# Fitting a helical minibinder to GemA

The site on GemA, a regulatory protein from Neisseriaceae, posed a problem of mixed chemistry. Its helices and loops placed a tryptophan, a tyrosine and a leucine among charges of both signs, so a binder had to cover nonpolar surface without leaving the neighbouring polar groups buried and unpaired.

Target sequence: MFEPQEDMAGQVKKIRALWLELHRLGAVRNPSELALAKFVKRMTGVDYQGWLDVDNASKVIEHLKKWVLRVVGTV

Starting minibinder, 77 residues: MEELLEKILRRMTEEELIELLMELMDDMVELERVRVRVLEHGSEEKRREFRRMYIRMYREHIRIMRRVIERIRELRQ

The two are predicted to dock like this:
């Protein structure tokens, strides 16, 4: 279920935080905001994470959460 | 970010640092491609937002590339 009243600035901040967490965990070695933008473009077709709509932002967030869990689970 | 970046770069081999530098160079090309798309197809709102974002991303990118190059030089001493 989506959260229709969620602030898009909050979703983008969450995406960035998860990306930095993947970087801290060693799964992502390129820490640049451009690397995140390339990932977002690959997933959604949108050129920059700041332009994601609610549905695409949620998709990216869930993907990144699962990625973090895979990395933490495999140690 | 800077503390985390330094920690990660110190663990990398010269080969890994060179590969990262090549990725960062490719990122610069991608930034220009996004710029072209925004100039050709973007709304005024996107163009305005992109101008601020472009400068920030470009500066961040140059800073990271300089650190990678400096780290490579340190390993070659």
């Amino acid at each position: 279920m989506f959260e229709p009243q969620e602030d898009m600035a909050g979703q983008v901040k969450k995406i960035r935080a998860l990306w930095l967490e993947l970087h801290r965990l060693g799964a992502v070695r390129n820490p640049s905001e451009l690397a995140l933008a390339k990932f977002v473009k690959r997933m959604t077709g949108v050129d920059y994470q700041g332009w994601l709509d609610v549905d695409n932002a949620s998709k990216v967030i869930e993907h990144l959460k699962k990625w973090v869990l895979r990395v933490v689970g495999t140690v | 970010m800077e503390e985390l970046l330094e920690k990660i770069l110190r663990r990398m081999t010269e080969e890994e640092l060179i590969e990262l530098l090549m990725e960062l160079m490719d990122d610069m090309v991608e930034l220009e491609r996004v710029r072209v798309r925004v100039l050709e197809h973007g709304s005024e709102e996107k163009r305005r937002e992109f101008r601020r974002m472009y400068i920030r991303m470009y500066r961040e990118h140059i800073r990271i590339m300089r650190r990678v190059i400096e780290r490579i030089r340190e390993l070659r001493q």

All structures and outcomes here came from computation, not from measurement.

In the starting model, the binder's first helix lay against target H23 and R24. Its second ran past target N30, L34, K38 and D47, and its third met target P31 to L34, Y48 and W51. Each trial mutated the working design, meaning the best binder up to that point.

## Trial 1: K to I at position 46

Given this mutation, the variant was expected to fall far short of the starting design in binding GemA. Binder K46 had rested against target W51, and lysine's long, flexible chain may suit that ring better than branched isoleucine. The variant could not be placed reliably on the target, so that remained an inference.

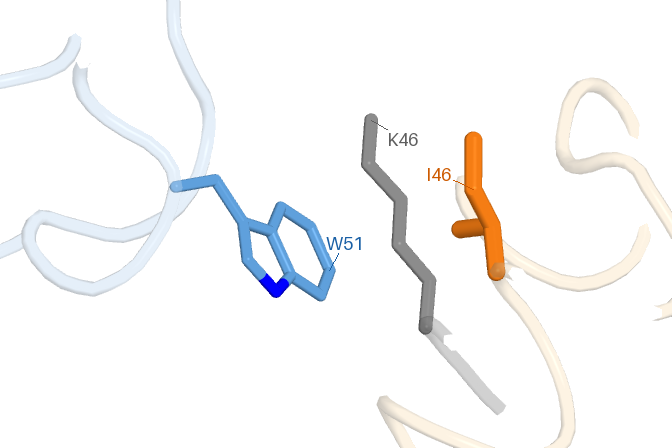
K to I at position 46 beside target W51, with the old side chain gray, the new one orange and the target blue. In every panel, a dashed line is a polar contact in that particular model; only those that persist from model to model count as bonds in the text.

## Trial 2: M to S at position 1 and D to L at position 27

After these mutations, the binder showed a loss in predicted affinity. Binder M1 had touched target L20, while binder D27 had hydrogen-bonded to target N30, lain against L34 and formed a salt bridge with K38. Leucine could supply neither polar bond, a plausible cost, but the new pose was uncertain and neither mutation was tested alone.

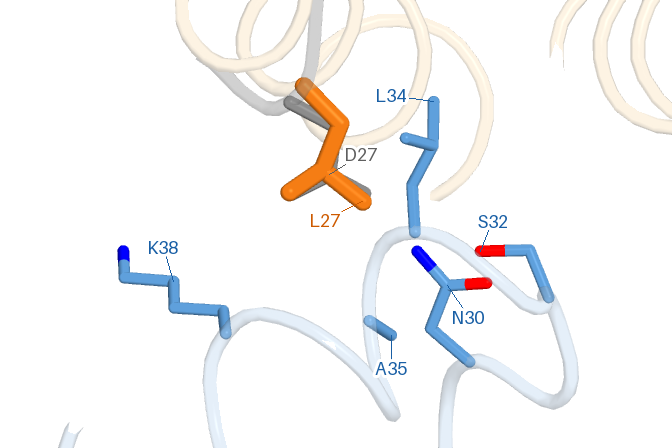
D to L at position 27, with target N30, L34 and K38.

## Trial 3: L to P at position 31 and E to F at position 49

The computed binding call for this pair was a loss. Binder L31 had contacted target L34, and binder E49 had hydrogen-bonded to target W51. Proline may have distorted the second helix, and phenylalanine lacked glutamate's acceptor oxygens. No dependable complex emerged to distinguish these explanations.

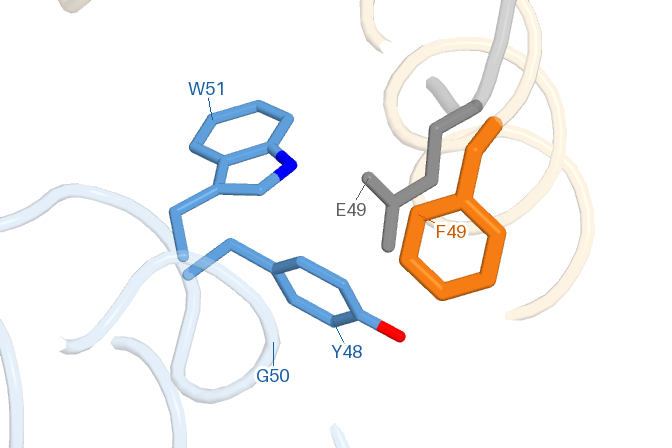
E to F at position 49, overlaid on the earlier pose near target Y48 and W51.

## Trial 4: M to L at position 53 and E to F at position 60

Placed in the working design, these mutations shifted predicted binding very unfavorably. Binder M53 had leaned on target Y48, while binder E60 had sat against target S32 and hydrogen-bonded to the backbone of E33. A phenyl ring could not keep that bond, although the variant's uncertain placement left the cause open.

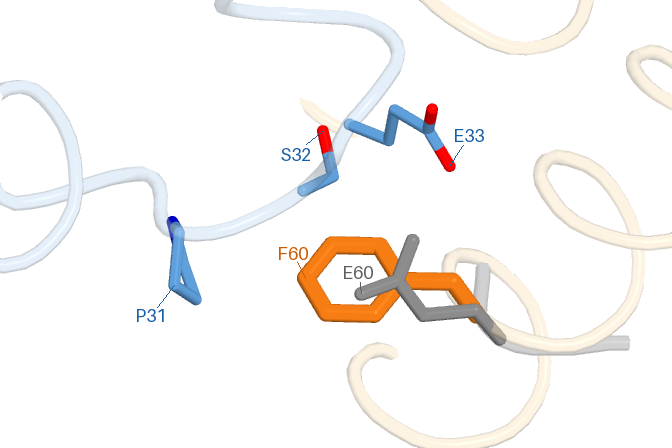
E to F at position 60, overlaid on the earlier pose near target P31, S32 and E33.

## Trial 5: E to L at position 30 and E to R at position 60

This pair appeared strongly detrimental to modelled binding and gave no trustworthy pose. Binder E30 had touched target K38. Binder E60 had been close to the like charge of target E33, so arginine might have seemed a natural partner, but its side chain could not accept a hydrogen bond from the backbone. Removing two acids near several basic target residues may also have hurt.

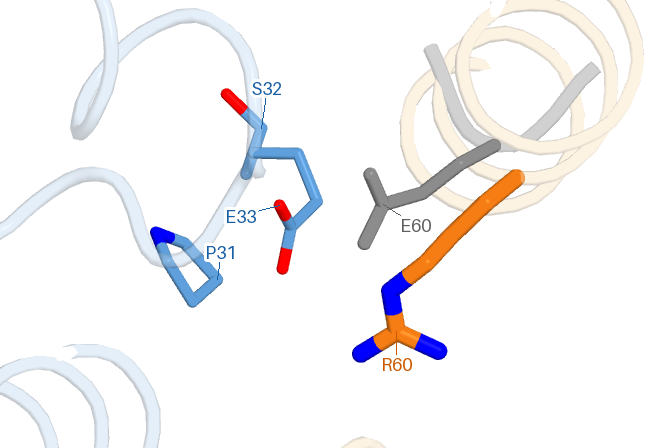
E to R at position 60, with target P31, S32 and E33.

## Trial 6: M to I at position 53

Given this single mutation, the variant was expected to far surpass the working design in binding, and it was carried forward. Both side chains lay against target Y48, so the contacts alone did not explain the gain. Isoleucine has fewer rotatable bonds than methionine and may have offered the ring a firmer nonpolar surface at a smaller cost in flexibility.

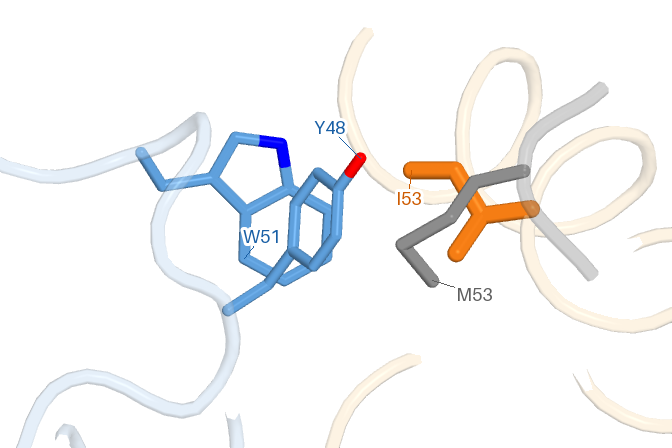
M to I at position 53, with target Y48 and W51.

## Trial 7: E to G at position 16 and D to I at position 27

After these mutations, predicted affinity dropped far below that of the new working design, and the binder's placement was unresolved. Binder E16 had only grazed target R29, but glycine could have loosened its helix. Isoleucine at position 27, like leucine earlier, could not maintain the polar links to target N30 and K38.

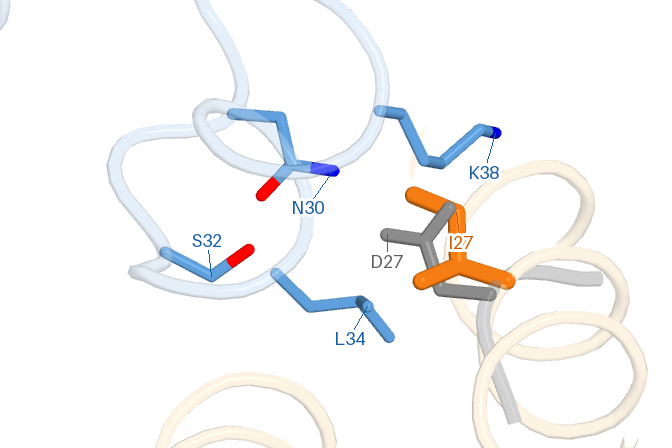
D to I at position 27, overlaid on the earlier pose near target N30, L34 and K38.

## Trial 8: E to R at position 16 and E to L at position 60

The computed binding call was a large loss, with no reliable pose. Arginine put a positive charge at a position that had been near target R29, and leucine removed the group that had bonded to the backbone of target E33. Either could have contributed.

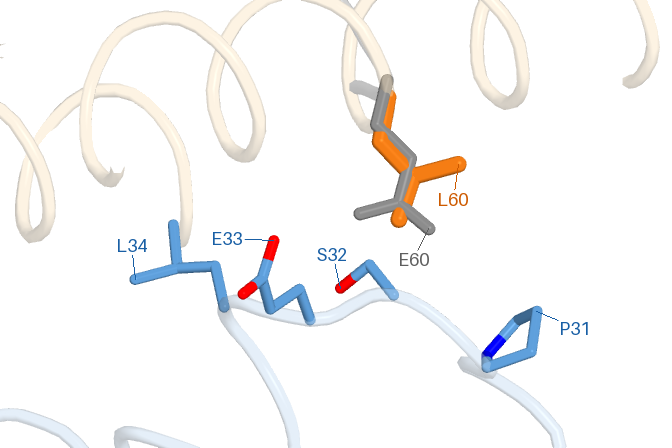
E to L at position 60, overlaid on the earlier pose near target P31 to L34.

## Trial 9: E to A at position 19 and I to L at position 64

In the working design, this pair shifted predicted binding sharply downward. The salt bridge from binder E19 to target R29 gave way to a marginal contact from alanine. Binder I64 had covered target P31 and S32, whereas leucine reached only P31. Lost charge pairing and thinner packing were both plausible causes.

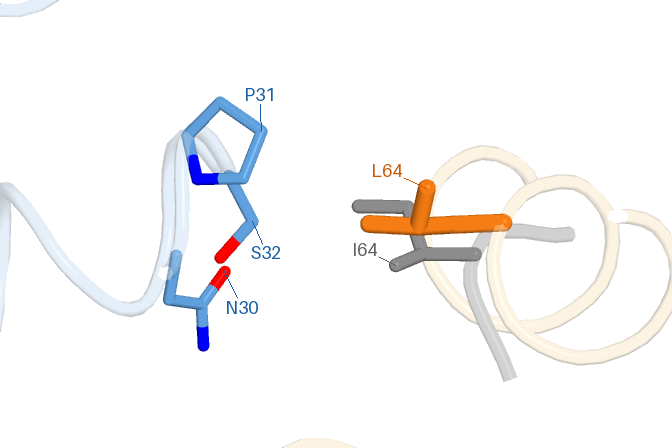
I to L at position 64, with target N30, P31 and S32.

## Trial 10: L to I at position 24 and E to Q at position 60

These mutations appeared highly detrimental to computed binding. Binder position 24 just brushed target N30 before and after. Glutamine kept the contact with target S32 and the backbone bond to E33 while removing the like-charge pairing, and binder L20 and E23 gained contacts with target R29. However, binder R56 lost its salt bridge to target E33. That may have mattered, but the contacts did not readily explain so large a drop.

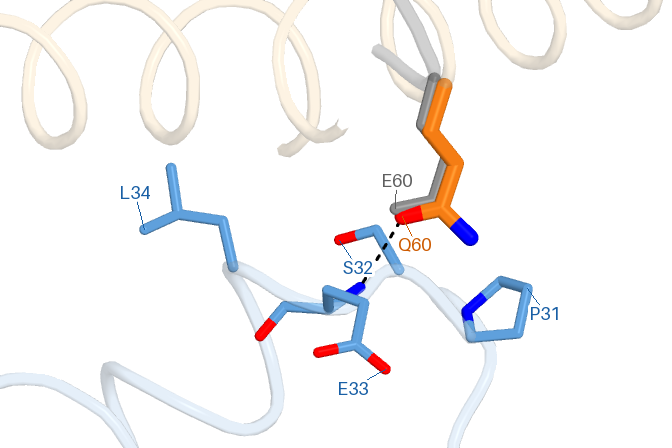
E to Q at position 60, with target P31 to L34.

## Trial 11: E to Q at position 19 and R to I at position 56

Given these mutations, the variant was expected to bind far less well than the working design. Binder R56, though close to the positive target R16, had formed a salt bridge with target E33 and a hydrogen bond with Y48. Isoleucine made no lasting contact. Glutamine at position 19 gave up the bridge to target R29, but binder E23 formed one instead, which suggested position 56 as the costlier change.

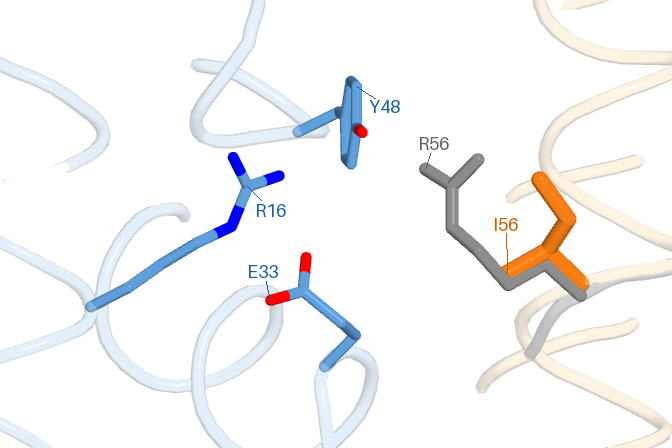
R to I at position 56, with target R16, E33 and Y48.

## Trial 12: M to S at position 1 and I to H at position 8

After these mutations, the binder showed a gain in predicted affinity, and both were kept. Serine let go of target L20. Histidine preserved isoleucine's contact with target H23 and added a hydrogen bond to its backbone, a plausible but unisolated source of the gain. Elsewhere, binder E23 paired with target R29, and binder E30 approached the like charge of target D47. Serine's presence here hinted that position 27 had been the trouble in trial 2.

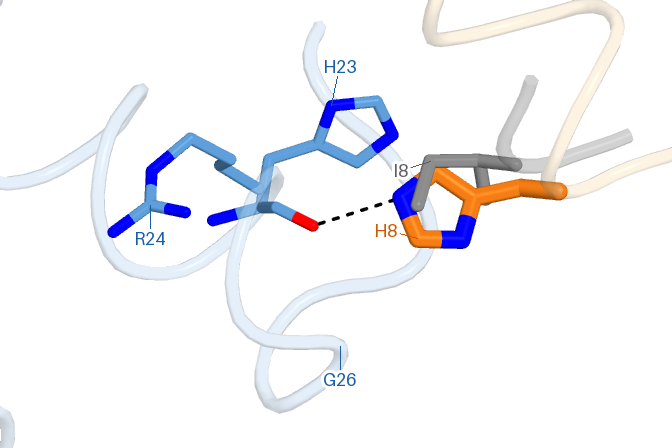
I to H at position 8, with target H23, R24 and G26.

## Trial 13: E to I at position 23 and E to L at position 60

The computed binding call against the updated working design was a large loss. Binder E23 had held target R29 by a salt bridge and N30 by a hydrogen bond, and binder E60 had bonded to the target backbone at E33. Two nonpolar replacements probably left this polar stretch short of partners, though there was no credible pose to inspect.

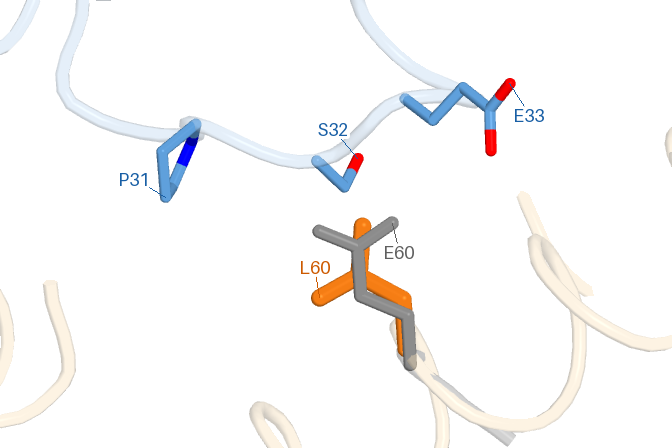
E to L at position 60, overlaid on the earlier pose near target P31, S32 and E33.

## Trial 14: L to Q at position 4 and M to Y at position 57

Introduced together, these mutations shifted predicted binding far downward and left the docking uncertain. Binder L4 had rested on target H23 and R24, and binder M57 had nestled among target E33, L34 and Y48. A rigid tyrosine may have fitted that space poorly, while glutamine may have weakened the first helix's nonpolar contact.

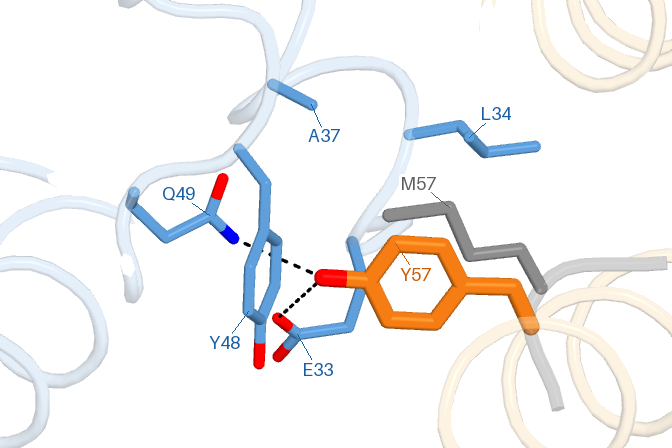
M to Y at position 57, with target E33, L34 and Y48.

## Trial 15: R to Y at position 37

This mutation alone appeared severely detrimental to modelled binding. Binder R37 had formed a salt bridge with target D47, which tyrosine scarcely reached. The ion pair seemed to be worth much more than any relief from the nearby positive charge of target K41.

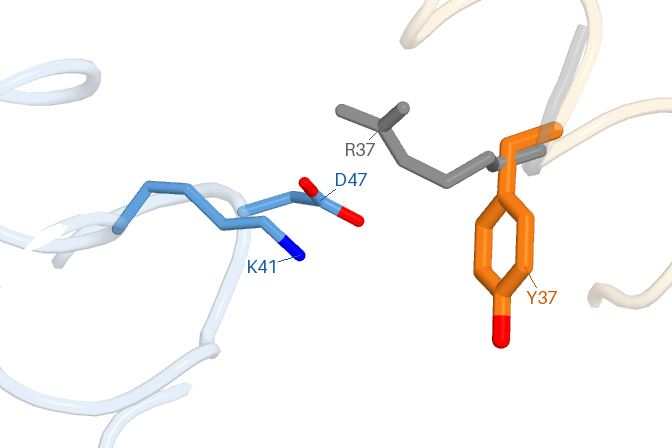
R to Y at position 37, with target K41 and D47.

## Trial 16: F to V at position 50 and M to V at position 57

Given this pair, binding was expected to fall far short of the working design's. Binder F50 had lain against target W51, and binder M57 against target E33, L34 and Y48. Valine is shorter than either and less suited to helices, so it may have left gaps, but the modelled complex was too uncertain to show this.

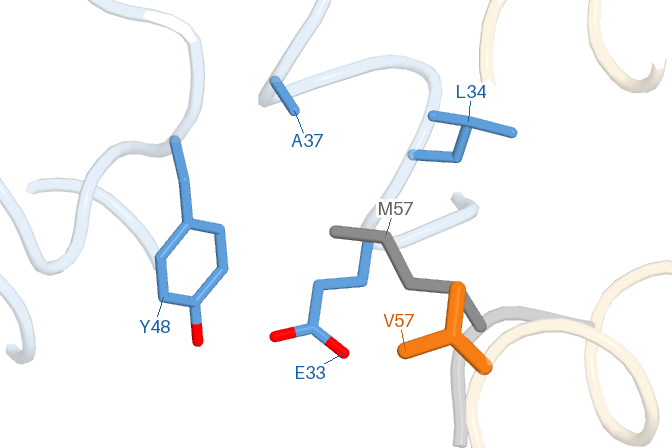
M to V at position 57, overlaid on the earlier pose near target E33, L34 and Y48.

## Trial 17: L to F at position 20 and H to T at position 61

After these mutations, predicted affinity rose, and both joined the working design. Each position kept its partners: target R29 and N30 for binder F20, and target L34 for binder T61.

Elsewhere, binder H8 gained a further hydrogen bond to target H23 and contacts with G26 and R29. Binder E23 lost its bond to target N30, binder E30 left target K38, and the charge of binder E60 no longer sat close to that of target E33. The larger ring may have helped seat the target's loop against the first helix, but the two mutations were not separated.

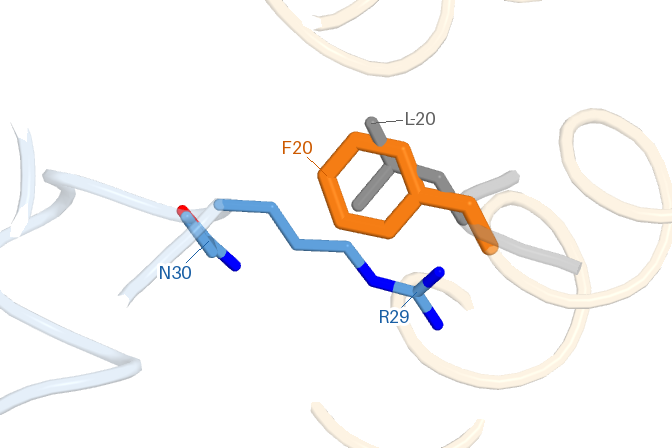
L to F at position 20, with target R29 and N30.

## Trial 18: F to L at position 20 and M to R at position 57

The computed binding call was a large loss, so neither mutation was kept. Leucine touched target N30 but no longer R29, and binder H8 lost its recently gained contacts, consistent with F20 having supported them. Arginine retained methionine's neighbours and added a hydrogen bond to target Q49, while binder E30, E60 and I64 gained some packing. Placing a charge beside target L34 and Y48 may nonetheless have been costly.

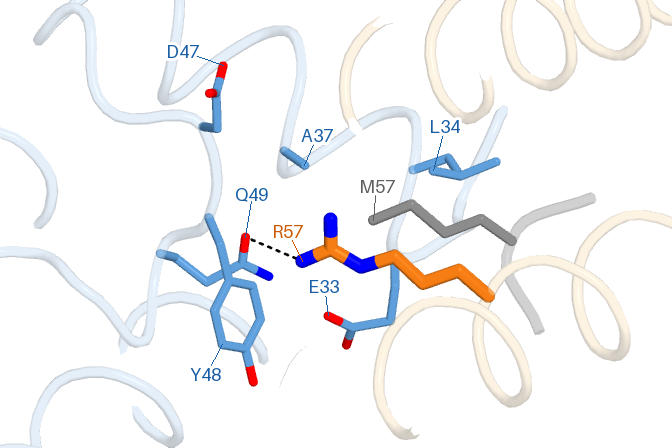
M to R at position 57, with target E33, L34, Y48 and Q49.

## The resulting design

The best design came from trial 17 and carried M to S at position 1, I to H at position 8, L to F at position 20, M to I at position 53 and H to T at position 61. It was predicted to bind far better than the start, with a confidently modelled interface.

Final sequence: SEELLEKHLRRMTEEELIEFLMELMDDMVELERVRVRVLEHGSEEKRREFRRIYIRMYRETIRIMRRVIERIRELRQ

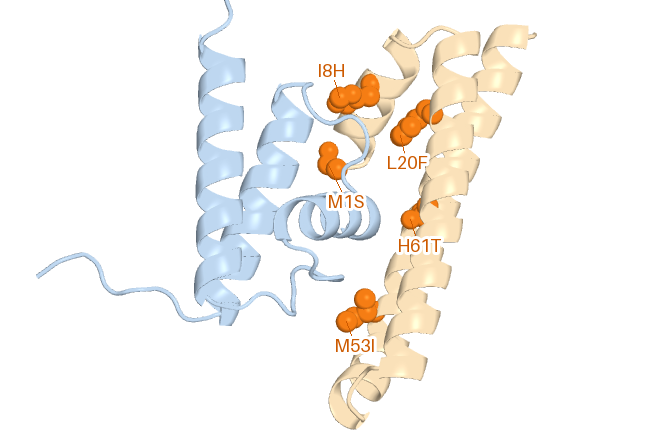
The whole final complex, with the target pale blue, the binder pale orange and side chains that differ from the start as orange spheres.

## What GemA wanted from a binder

The predictions favored closely fitted nonpolar side chains over target L34, Y48 and W51. The clearest evidence was for isoleucine at binder position 53, which helped greatly on its own. Binder L31, F50 and a flexible M57 completed this surface, and lysine was much preferred to isoleucine at position 46.

Around that surface, they favored specific polar partners: binder R37 for target D47, binder R56 for target E33, binder D27 for target N30 and K38, binder E60 for the backbone of target E33, and a glutamate near target R29. Only R37 was tested alone. Binder H8 at target H23 and F20 at target R29 were also favored, alongside S1 and T61 respectively.

The predictions argued against trading those charged residues for hydrophobic ones, or replacing one merely because a like charge sat nearby. Every variant altered at binder position 27, 57 or 60 lost predicted affinity, although each carried a second mutation that could have shared the blame.